The target is a DUF5397 family protein from Acidithiobacillus, possibly a single domain of it.

Target sequence: MPPLLENVLYNHEIRRVPMQPHIAGFPHPELIGTFRQFGPFGIPYQILKEGHDTVKGWTVEIEVPQTGERLEYPLKDALDDPEAR

Starting nanobody, numbered sequentially along the chain: EVQLVESGGGLVRAGGSLRLSCAASLRLDEDSLNISGWFRQDPGKEREFVAAIIGSSGTTSYPDSVKGRFTISKDNARNAVYLQMNNLKPEDTAVYYCAVLQIWSELFIIYIYWGQGTQVTVSS

Structure prediction before any mutation:
């Protein structure tokens, strides 16, 4: 559940997600199905599918295999995250 | 802003034990995915992952180099994360850092917080 539904200015950079952005094509379809890990933390996640194209960039939907949790995750951070096995 | 403060480092003989503590200045929000971890760094080398724990499930992860000897745990009441280090070896000598990754998926925000480090020295 989103905390307090604050789709406005948060912490630093995230603003309200635009209503239904037109998807101009997910820029990294090769990532779908691959595994990465959360930064240096050694916890793997799988990129399940493209998410949304926001004003701050694309997102992906990921799953944490160890917990079954699914969440939307910034593509820019997924690209910076190390590959996992 | 979250600040992390490590403690419990020191000098110990090989085969000994130490328990590191990491206190967070603010309680981490339960509506975010939180991963707490310990890392270590020798002079001139890259920072090495040592242990992680997922806040929601308590699931842990360790590299083979410490598996079976080190245990990460957390105490939500004290807002603290611990690293129990047993059967210490000289090669475990390093500065140990606490870190927390906080993911706010609905906000598309990821934060990583780092402590300032605590020295662990294991003498033969």
């Amino acid at each position: 559940m989103p905390p307090l539904l604050e789709n406005v200015l948060y912490n630093h950079e995230i603003r309200r997600v635009p209503m239904q952005p037109h998807i101009a094509g997910f820029p990294h379809p090769e990532l779908i199905g691959t595994f990465r890990q959360f930064g240096p933390f050694g916890i793997p996640y799988q990129i399940l599918k493209e998410g949304h194209d926001t004003v701050k960039g694309w997102t992906v939907e990921i799953e944490v295999p160890q917990t079954g949790e699914r969440l939307e995750y910034p593509l820019k951070d997924a690209l910076d995250d190390p590959e996992a096995r | 802003e979250v600040q992390l403060v490590e403690s419990g480092g020191g000098l110990v003989r090989a085969g000994g034990s130490l328990r590191l503590s990491c206190a967070a200045s603010l309680r981490l929000d339960e509506d975010s995915l939180n991963i707490s971890g310990w890392f270590r760094q020798d002079p001139g080398k890259e920072r090495e992952f040592v242990a992680a724990i997922i806040g929601s499930s308590g699931t842990t992860s360790y590299p083979d180099s410490v598996k079976g000897r080190f245990t990460i745990s957390k105490d939500n009441a004290r807002n603290a994360v611990y690293l129990q280090m047993n059967n210490l070896k000289p090669e475990d000598t390093a500065v140990y850092y606490c870190a927390v990754l906080q993911i706010w998926s609905e906000l598309f925000i990821i934060y990583i917080y780092w402590g300032q480090g605590t020295q662990v020295t294991v003498s033969s």

All structures and binding outcomes here are computed predictions rather than measurements.

Trial 1. Binder G37 grazes target F41, while F108 in CDR3 rests against target T54, T59 and E72. What is the expected effect of G37→L + F108→H on binding?

Result: It is expected to diminish greatly, so the starting design remains the current lead. No reliable pose emerges. Leucine may crowd the space near target F41, but either change could be responsible.

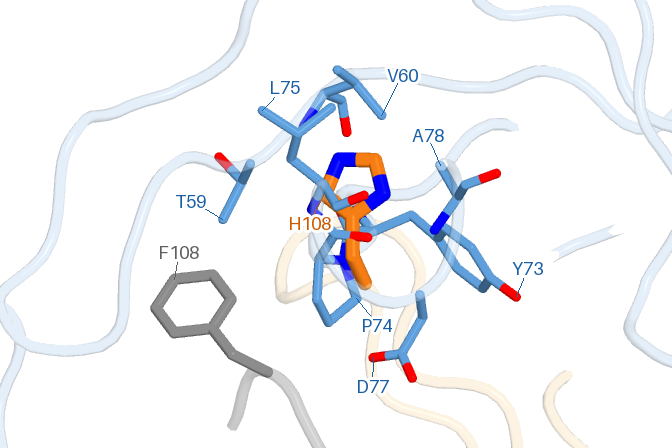
F108→H is overlaid on the earlier pose near target T59, Y73 and P74, with the old side chain gray, the new one orange and target residues blue. In every panel, a dashed line is a polar contact in that particular model; the text counts only contacts that most of the models share.

Trial 2. In CDR2, binder A52 touches target F41 and I43, and binder S61 hydrogen-bonds to the backbone of target G42. Does the A52→Y + S61→Y variant hold on more tightly?

Result: Seemingly not; its predicted grip loosens sharply, and the pair is dropped. The binder cannot be placed with confidence, perhaps because two bulky rings do not fit where small side chains sat.

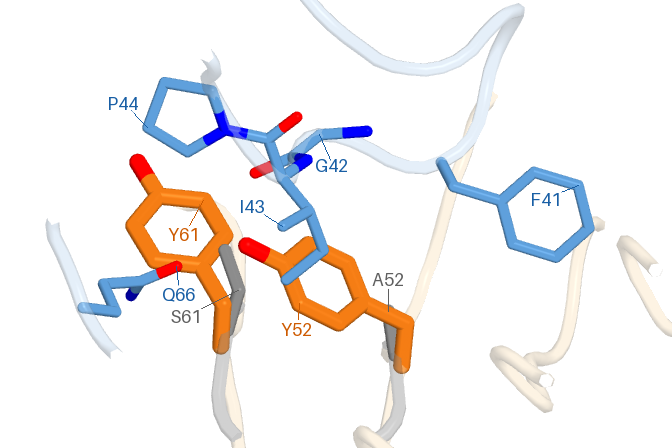
A52→Y + S61→Y is overlaid on the earlier pose beside target F41, G42 and I43.

Trial 3. Binder D31 has no consistent target contact, while L101 lies against target F38 and F41. How would binding shift with D31→M + L101→R?

Result: It is predicted to weaken, and neither change is kept. The pose is uncertain. Burying arginine's charge against two aromatic rings is a plausible cause, though that change is not tested alone.

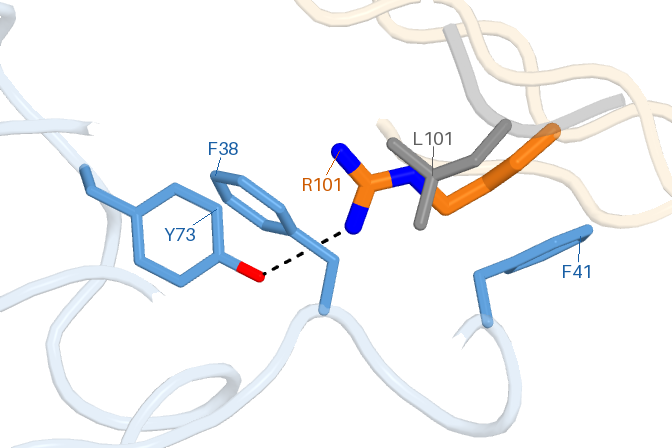
L101→R is shown with target F38, F41 and Y73.

Trial 4. Binder S57 brushes target T67, and binder I110 contacts target Y73, P74 and D77. What is the expected effect of S57→R + I110→L?

Result: Little effect is expected, and the current lead stands. R57 hydrogen-bonds to the target's T67 backbone, but L110 keeps only Y73 and D77. Binder L33 also leaves target F38, and binder S56 loses its hydrogen bond to target E69, so gains and losses may cancel.

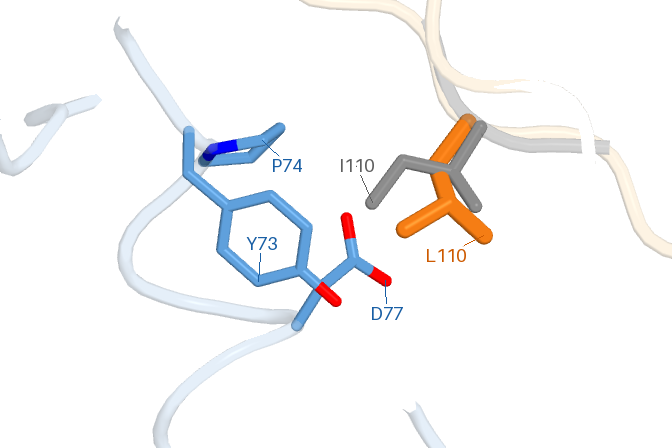
I110→L is shown with target Y73, P74 and D77.

Trial 5. Binder D31, in CDR1, has no regular partner on the target. Does the D31→S variant hold on more tightly?

Result: Seemingly yes; its predicted grip is far tighter, and it becomes the current lead. The contacts do not explain this: S31 has no regular partner either, and binder F108 loses contact with target E72. Removing a negative charge or altering the loop's preferred shape might help.

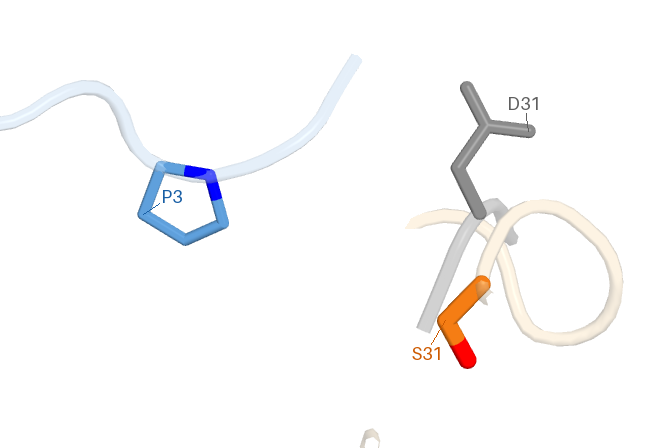
D31→S is shown with target P3.

Trial 6. Binder A52 now rests on target I43, while Y113 in CDR3 makes no lasting target contact. How would binding shift with A52→F + Y113→S?

Result: It is predicted to weaken greatly, and both changes are discarded. F52 touches target F41 and I43, and binder I112 reaches target P40. However, binder F49 loses target F41 and G42, and binder S61 loses its hydrogen bond to G42. The new ring may displace its neighbours, which would fit the tyrosine result, although neither trial isolates position 52.

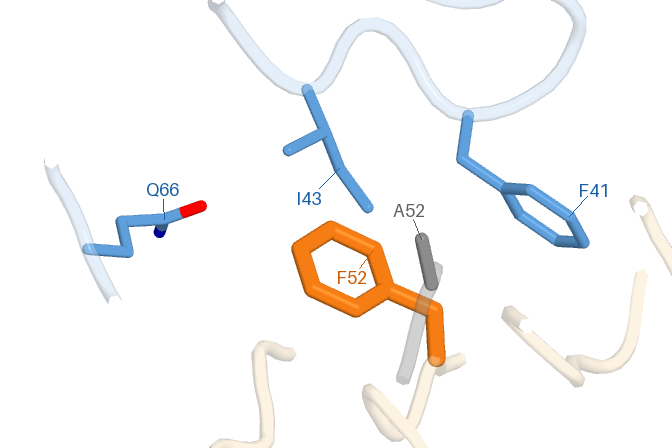
A52→F is shown with target F41, I43 and Q66.

Trial 7. Binder I109 lightly touches target K56 and P74, and binder Y113 has no stable contact. What is the expected effect of I109→R + Y113→I?

Result: Binding is expected to stay about the same, so the pair is not kept. R109 puts a positive charge near the positive target K56, a possible penalty that a new contact between binder I112 and target F41 may offset.

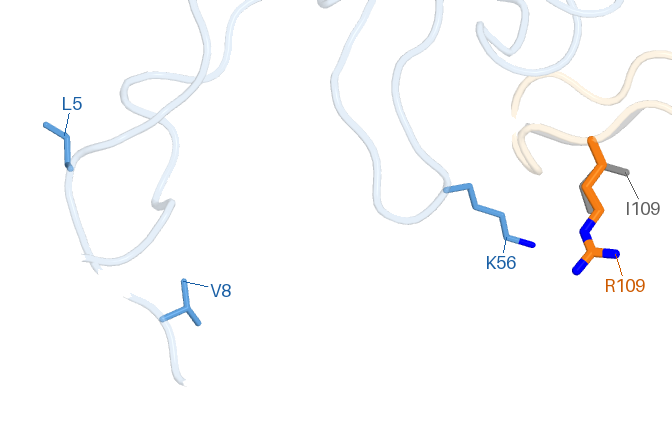
I109→R is shown with target L5, V8 and K56.

Trial 8. Binder F108 lies against target T54 and T59. Does the F108→T variant hold on more tightly?

Result: Seemingly yes; the modelled grip tightens, and this change joins D31→S in the current lead. T108 contacts target K56, T59 and P74, while binder S105 settles against target E72. A smaller, polar side chain may let CDR3 fit this largely polar patch better.

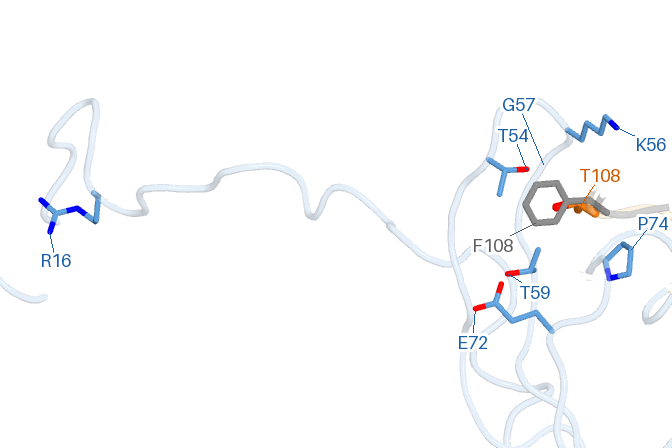
F108→T is shown with target T54, K56, T59, E72 and P74.

Trial 9. The binder's own T59, in CDR2, skims target Q66 and T67, while binder I110 touches target Y73, P74 and D77. How would binding shift with T59→S + I110→V?

Result: It is predicted to strengthen, and both changes enter the current lead. Binder S59 and the backbone of T60 hydrogen-bond to target Q66, while V110 keeps isoleucine's partners. Binder I109 gains contact with target K56, and binder L33 loses target L71. The new hydrogen bonds may explain the gain, but neither change can be credited alone.

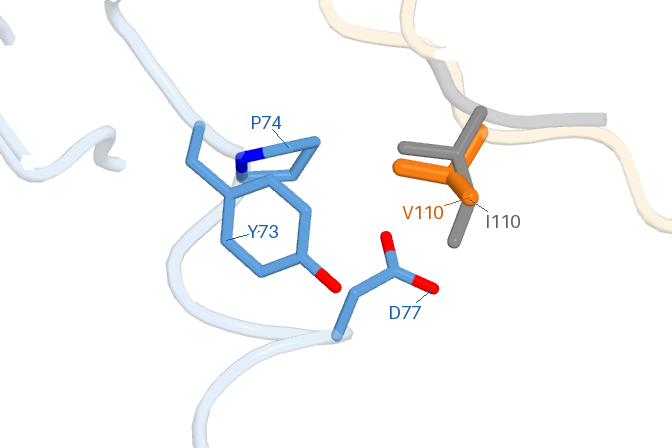
I110→V is shown with target Y73, P74 and D77.

Trial 10. Binder L107, in CDR3, hydrogen-bonds through its backbone to target K56. What is the expected effect of L107→E?

Result: Essentially none is expected, and leucine stays. E107 keeps the same bond and forms no salt bridge with the lysine. The side chain probably matters little because the main chain makes the contact.

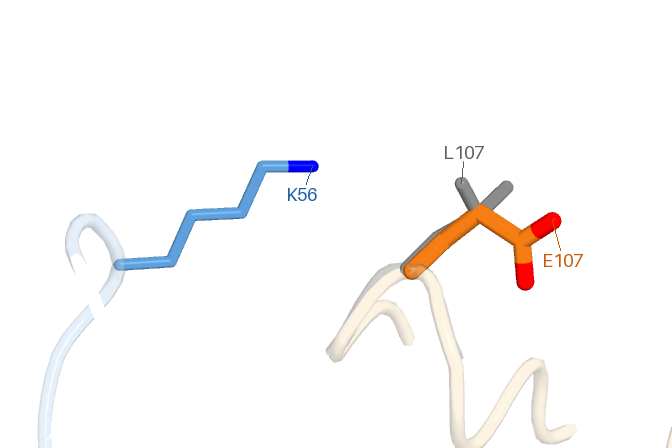
L107→E is shown with target K56.

Trial 11. Binder S57, in CDR2, only just reaches target T67. Does the S57→N variant hold on more tightly?

Result: Seemingly not; its predicted grip stays similar, and serine is retained. N57 touches target T67 and hydrogen-bonds to the backbone of target Q66. Binder I54 and S59 now rest against Q66, but S59 loses its hydrogen bond there, suggesting an even trade.

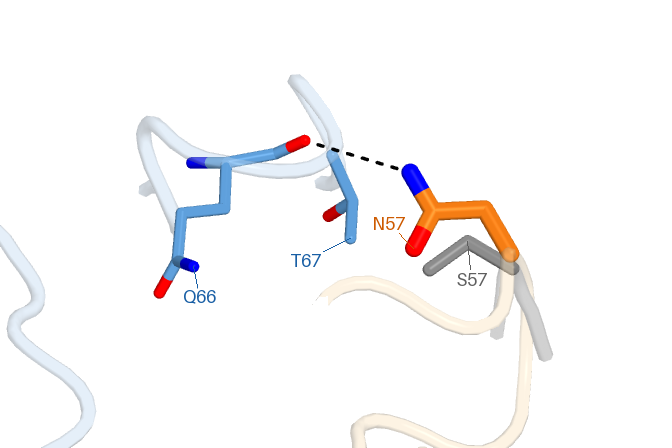
S57→N is shown with target Q66 and T67.

Trial 12. Binder S59 hydrogen-bonds to target Q66. How would binding shift with S59→Y?

Result: It is predicted to shift very little, and the current lead stands. Y59 lies across target Q66 and T67, but the hydrogen bonds from binder positions 59 and 60 disappear. Binder S57 replaces I54 against target T67, and binder L33 regains target L71. Added surface contact may compensate for the lost bonds.

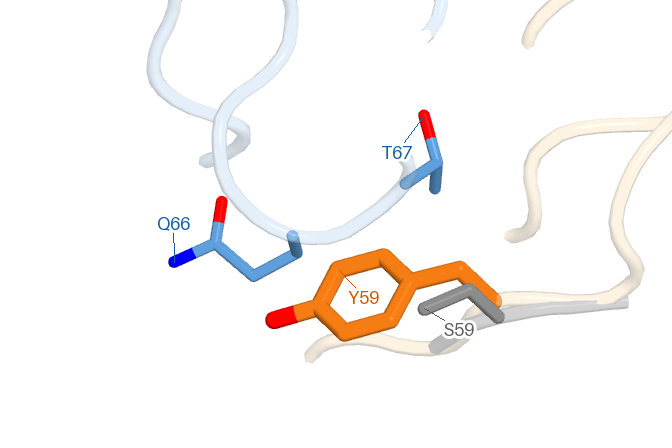
S59→Y is shown with target Q66 and T67.

Trial 13. Binder S105, in CDR3, touches target E72 and hydrogen-bonds to its backbone. What is the expected effect of S105→H?

Result: It is expected to diminish binding, so serine stays. H105 still touches E72 but lacks the hydrogen bond, and binder I109 loses target K56. The larger ring probably cannot reproduce the geometry of serine's hydroxyl.

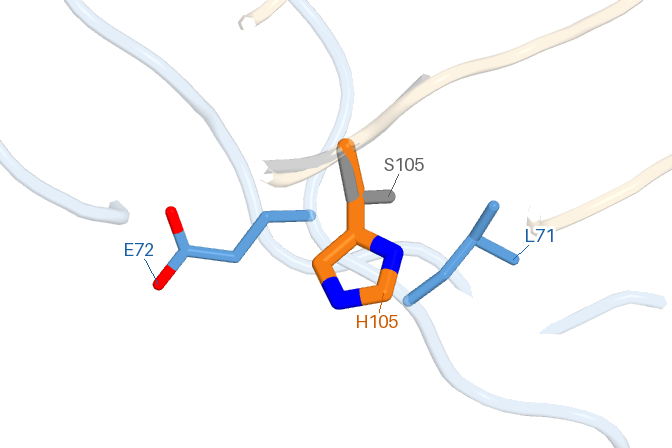
S105→H is shown with target L71 and E72.

Trial 14. Binder A99, at the base of CDR3, sits against target F41. Does the A99→L variant hold on more tightly?

Result: Seemingly not; its computed grip loosens greatly, and alanine stays. L99 touches target P40 as well as F41, and binder L33 regains target L71, so the contacts alone do not explain the drop. Leucine may overfill an already snug space.

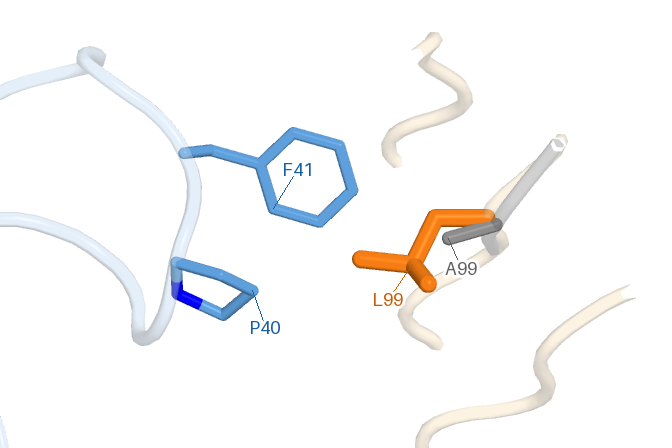
A99→L is shown with target P40 and F41, with the old binder overlaid on the new pose.

Trial 15. Binder T108 contacts target K56, T59 and P74. How would binding shift with T108→E?

Result: It is predicted to stay about level, and threonine is retained. E108 hydrogen-bonds to target T54 and touches T54, K56 and T59, giving up P74. Binder I54 gains target Q66, while binder I109 loses target K56. This patch appears to accept different polar side chains.

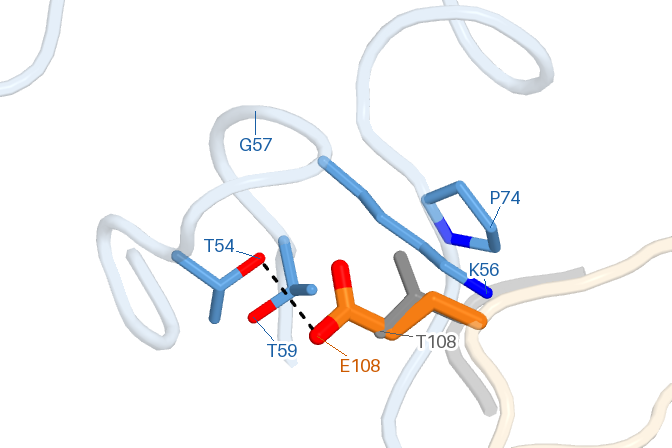
T108→E is shown with target T54, K56, T59 and P74.

Trial 16. Binder S105 rests on target E72 and hydrogen-bonds to its main chain. What is the expected effect of S105→G?

Result: It is expected to diminish binding, and the change is dropped. G105 merely grazes E72, binder T108 loses target K56 and P74, and binder I109 also loses K56. Together with the histidine result, this suggests that serine's hydrogen bond helps hold the loop in place.

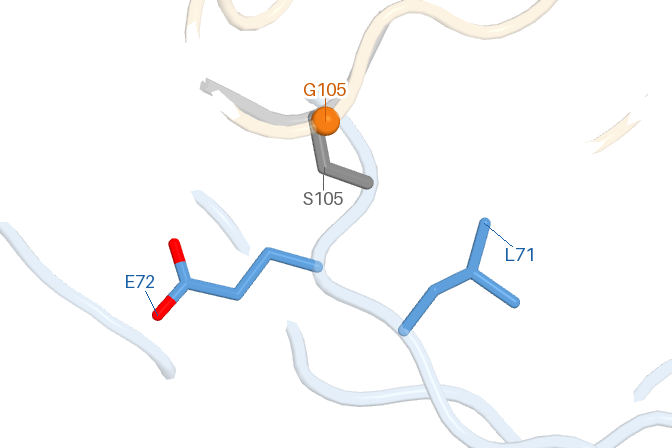
S105→G is shown with target L71 and E72.

The best design overall carries D31→S + T59→S + F108→T + I110→V. It has a confidently modelled interface and is predicted to bind far better than the starting nanobody.

Final sequence: EVQLVESGGGLVRAGGSLRLSCAASLRLDESSLNISGWFRQDPGKEREFVAAIIGSSGSTSYPDSVKGRFTISKDNARNAVYLQMNNLKPEDTAVYYCAVLQIWSELTIVYIYWGQGTQVTVSS

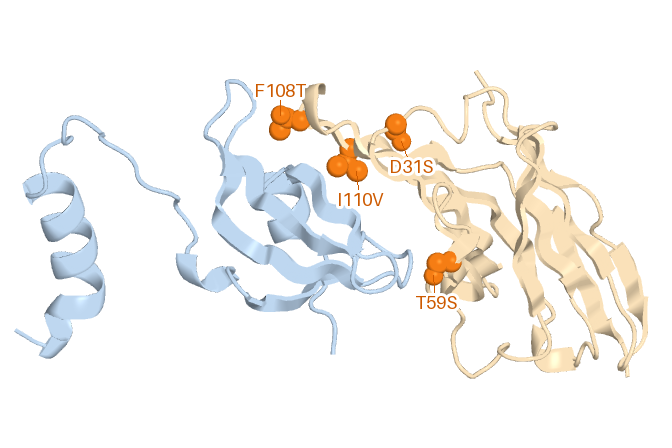
The final complex is shown with the target pale blue, the binder pale orange and the side chains that differ from the start as orange spheres.

The predictions favor a binder that surrounds target F38, P40, F41 and I43 with hydrophobic side chains. Binder L33, I35, F39, F49, I54, L101, I103 and W114 supply these, though most are never varied. Among them, a small alanine is favored at binder position 99 and probably at 52. Around this core, binder S56, S59, T60 and S61 hydrogen-bond to target E69, Q66 and G42, with tyrosine a comparable option at 59.

Elsewhere on the binder, the predictions favor serine at 105 for its bond to the target's E72 backbone, polar threonine or glutamate at 108, and an aliphatic residue such as valine at 110. Serine is strongly preferred to aspartate at 31, despite making no consistent contact. They argue against leucine at 99 and against losing the hydroxyl at 105. Less certainly, because the evidence comes from paired changes, they also disfavor bulk at 37, 52 and 61 and a positive charge at 101.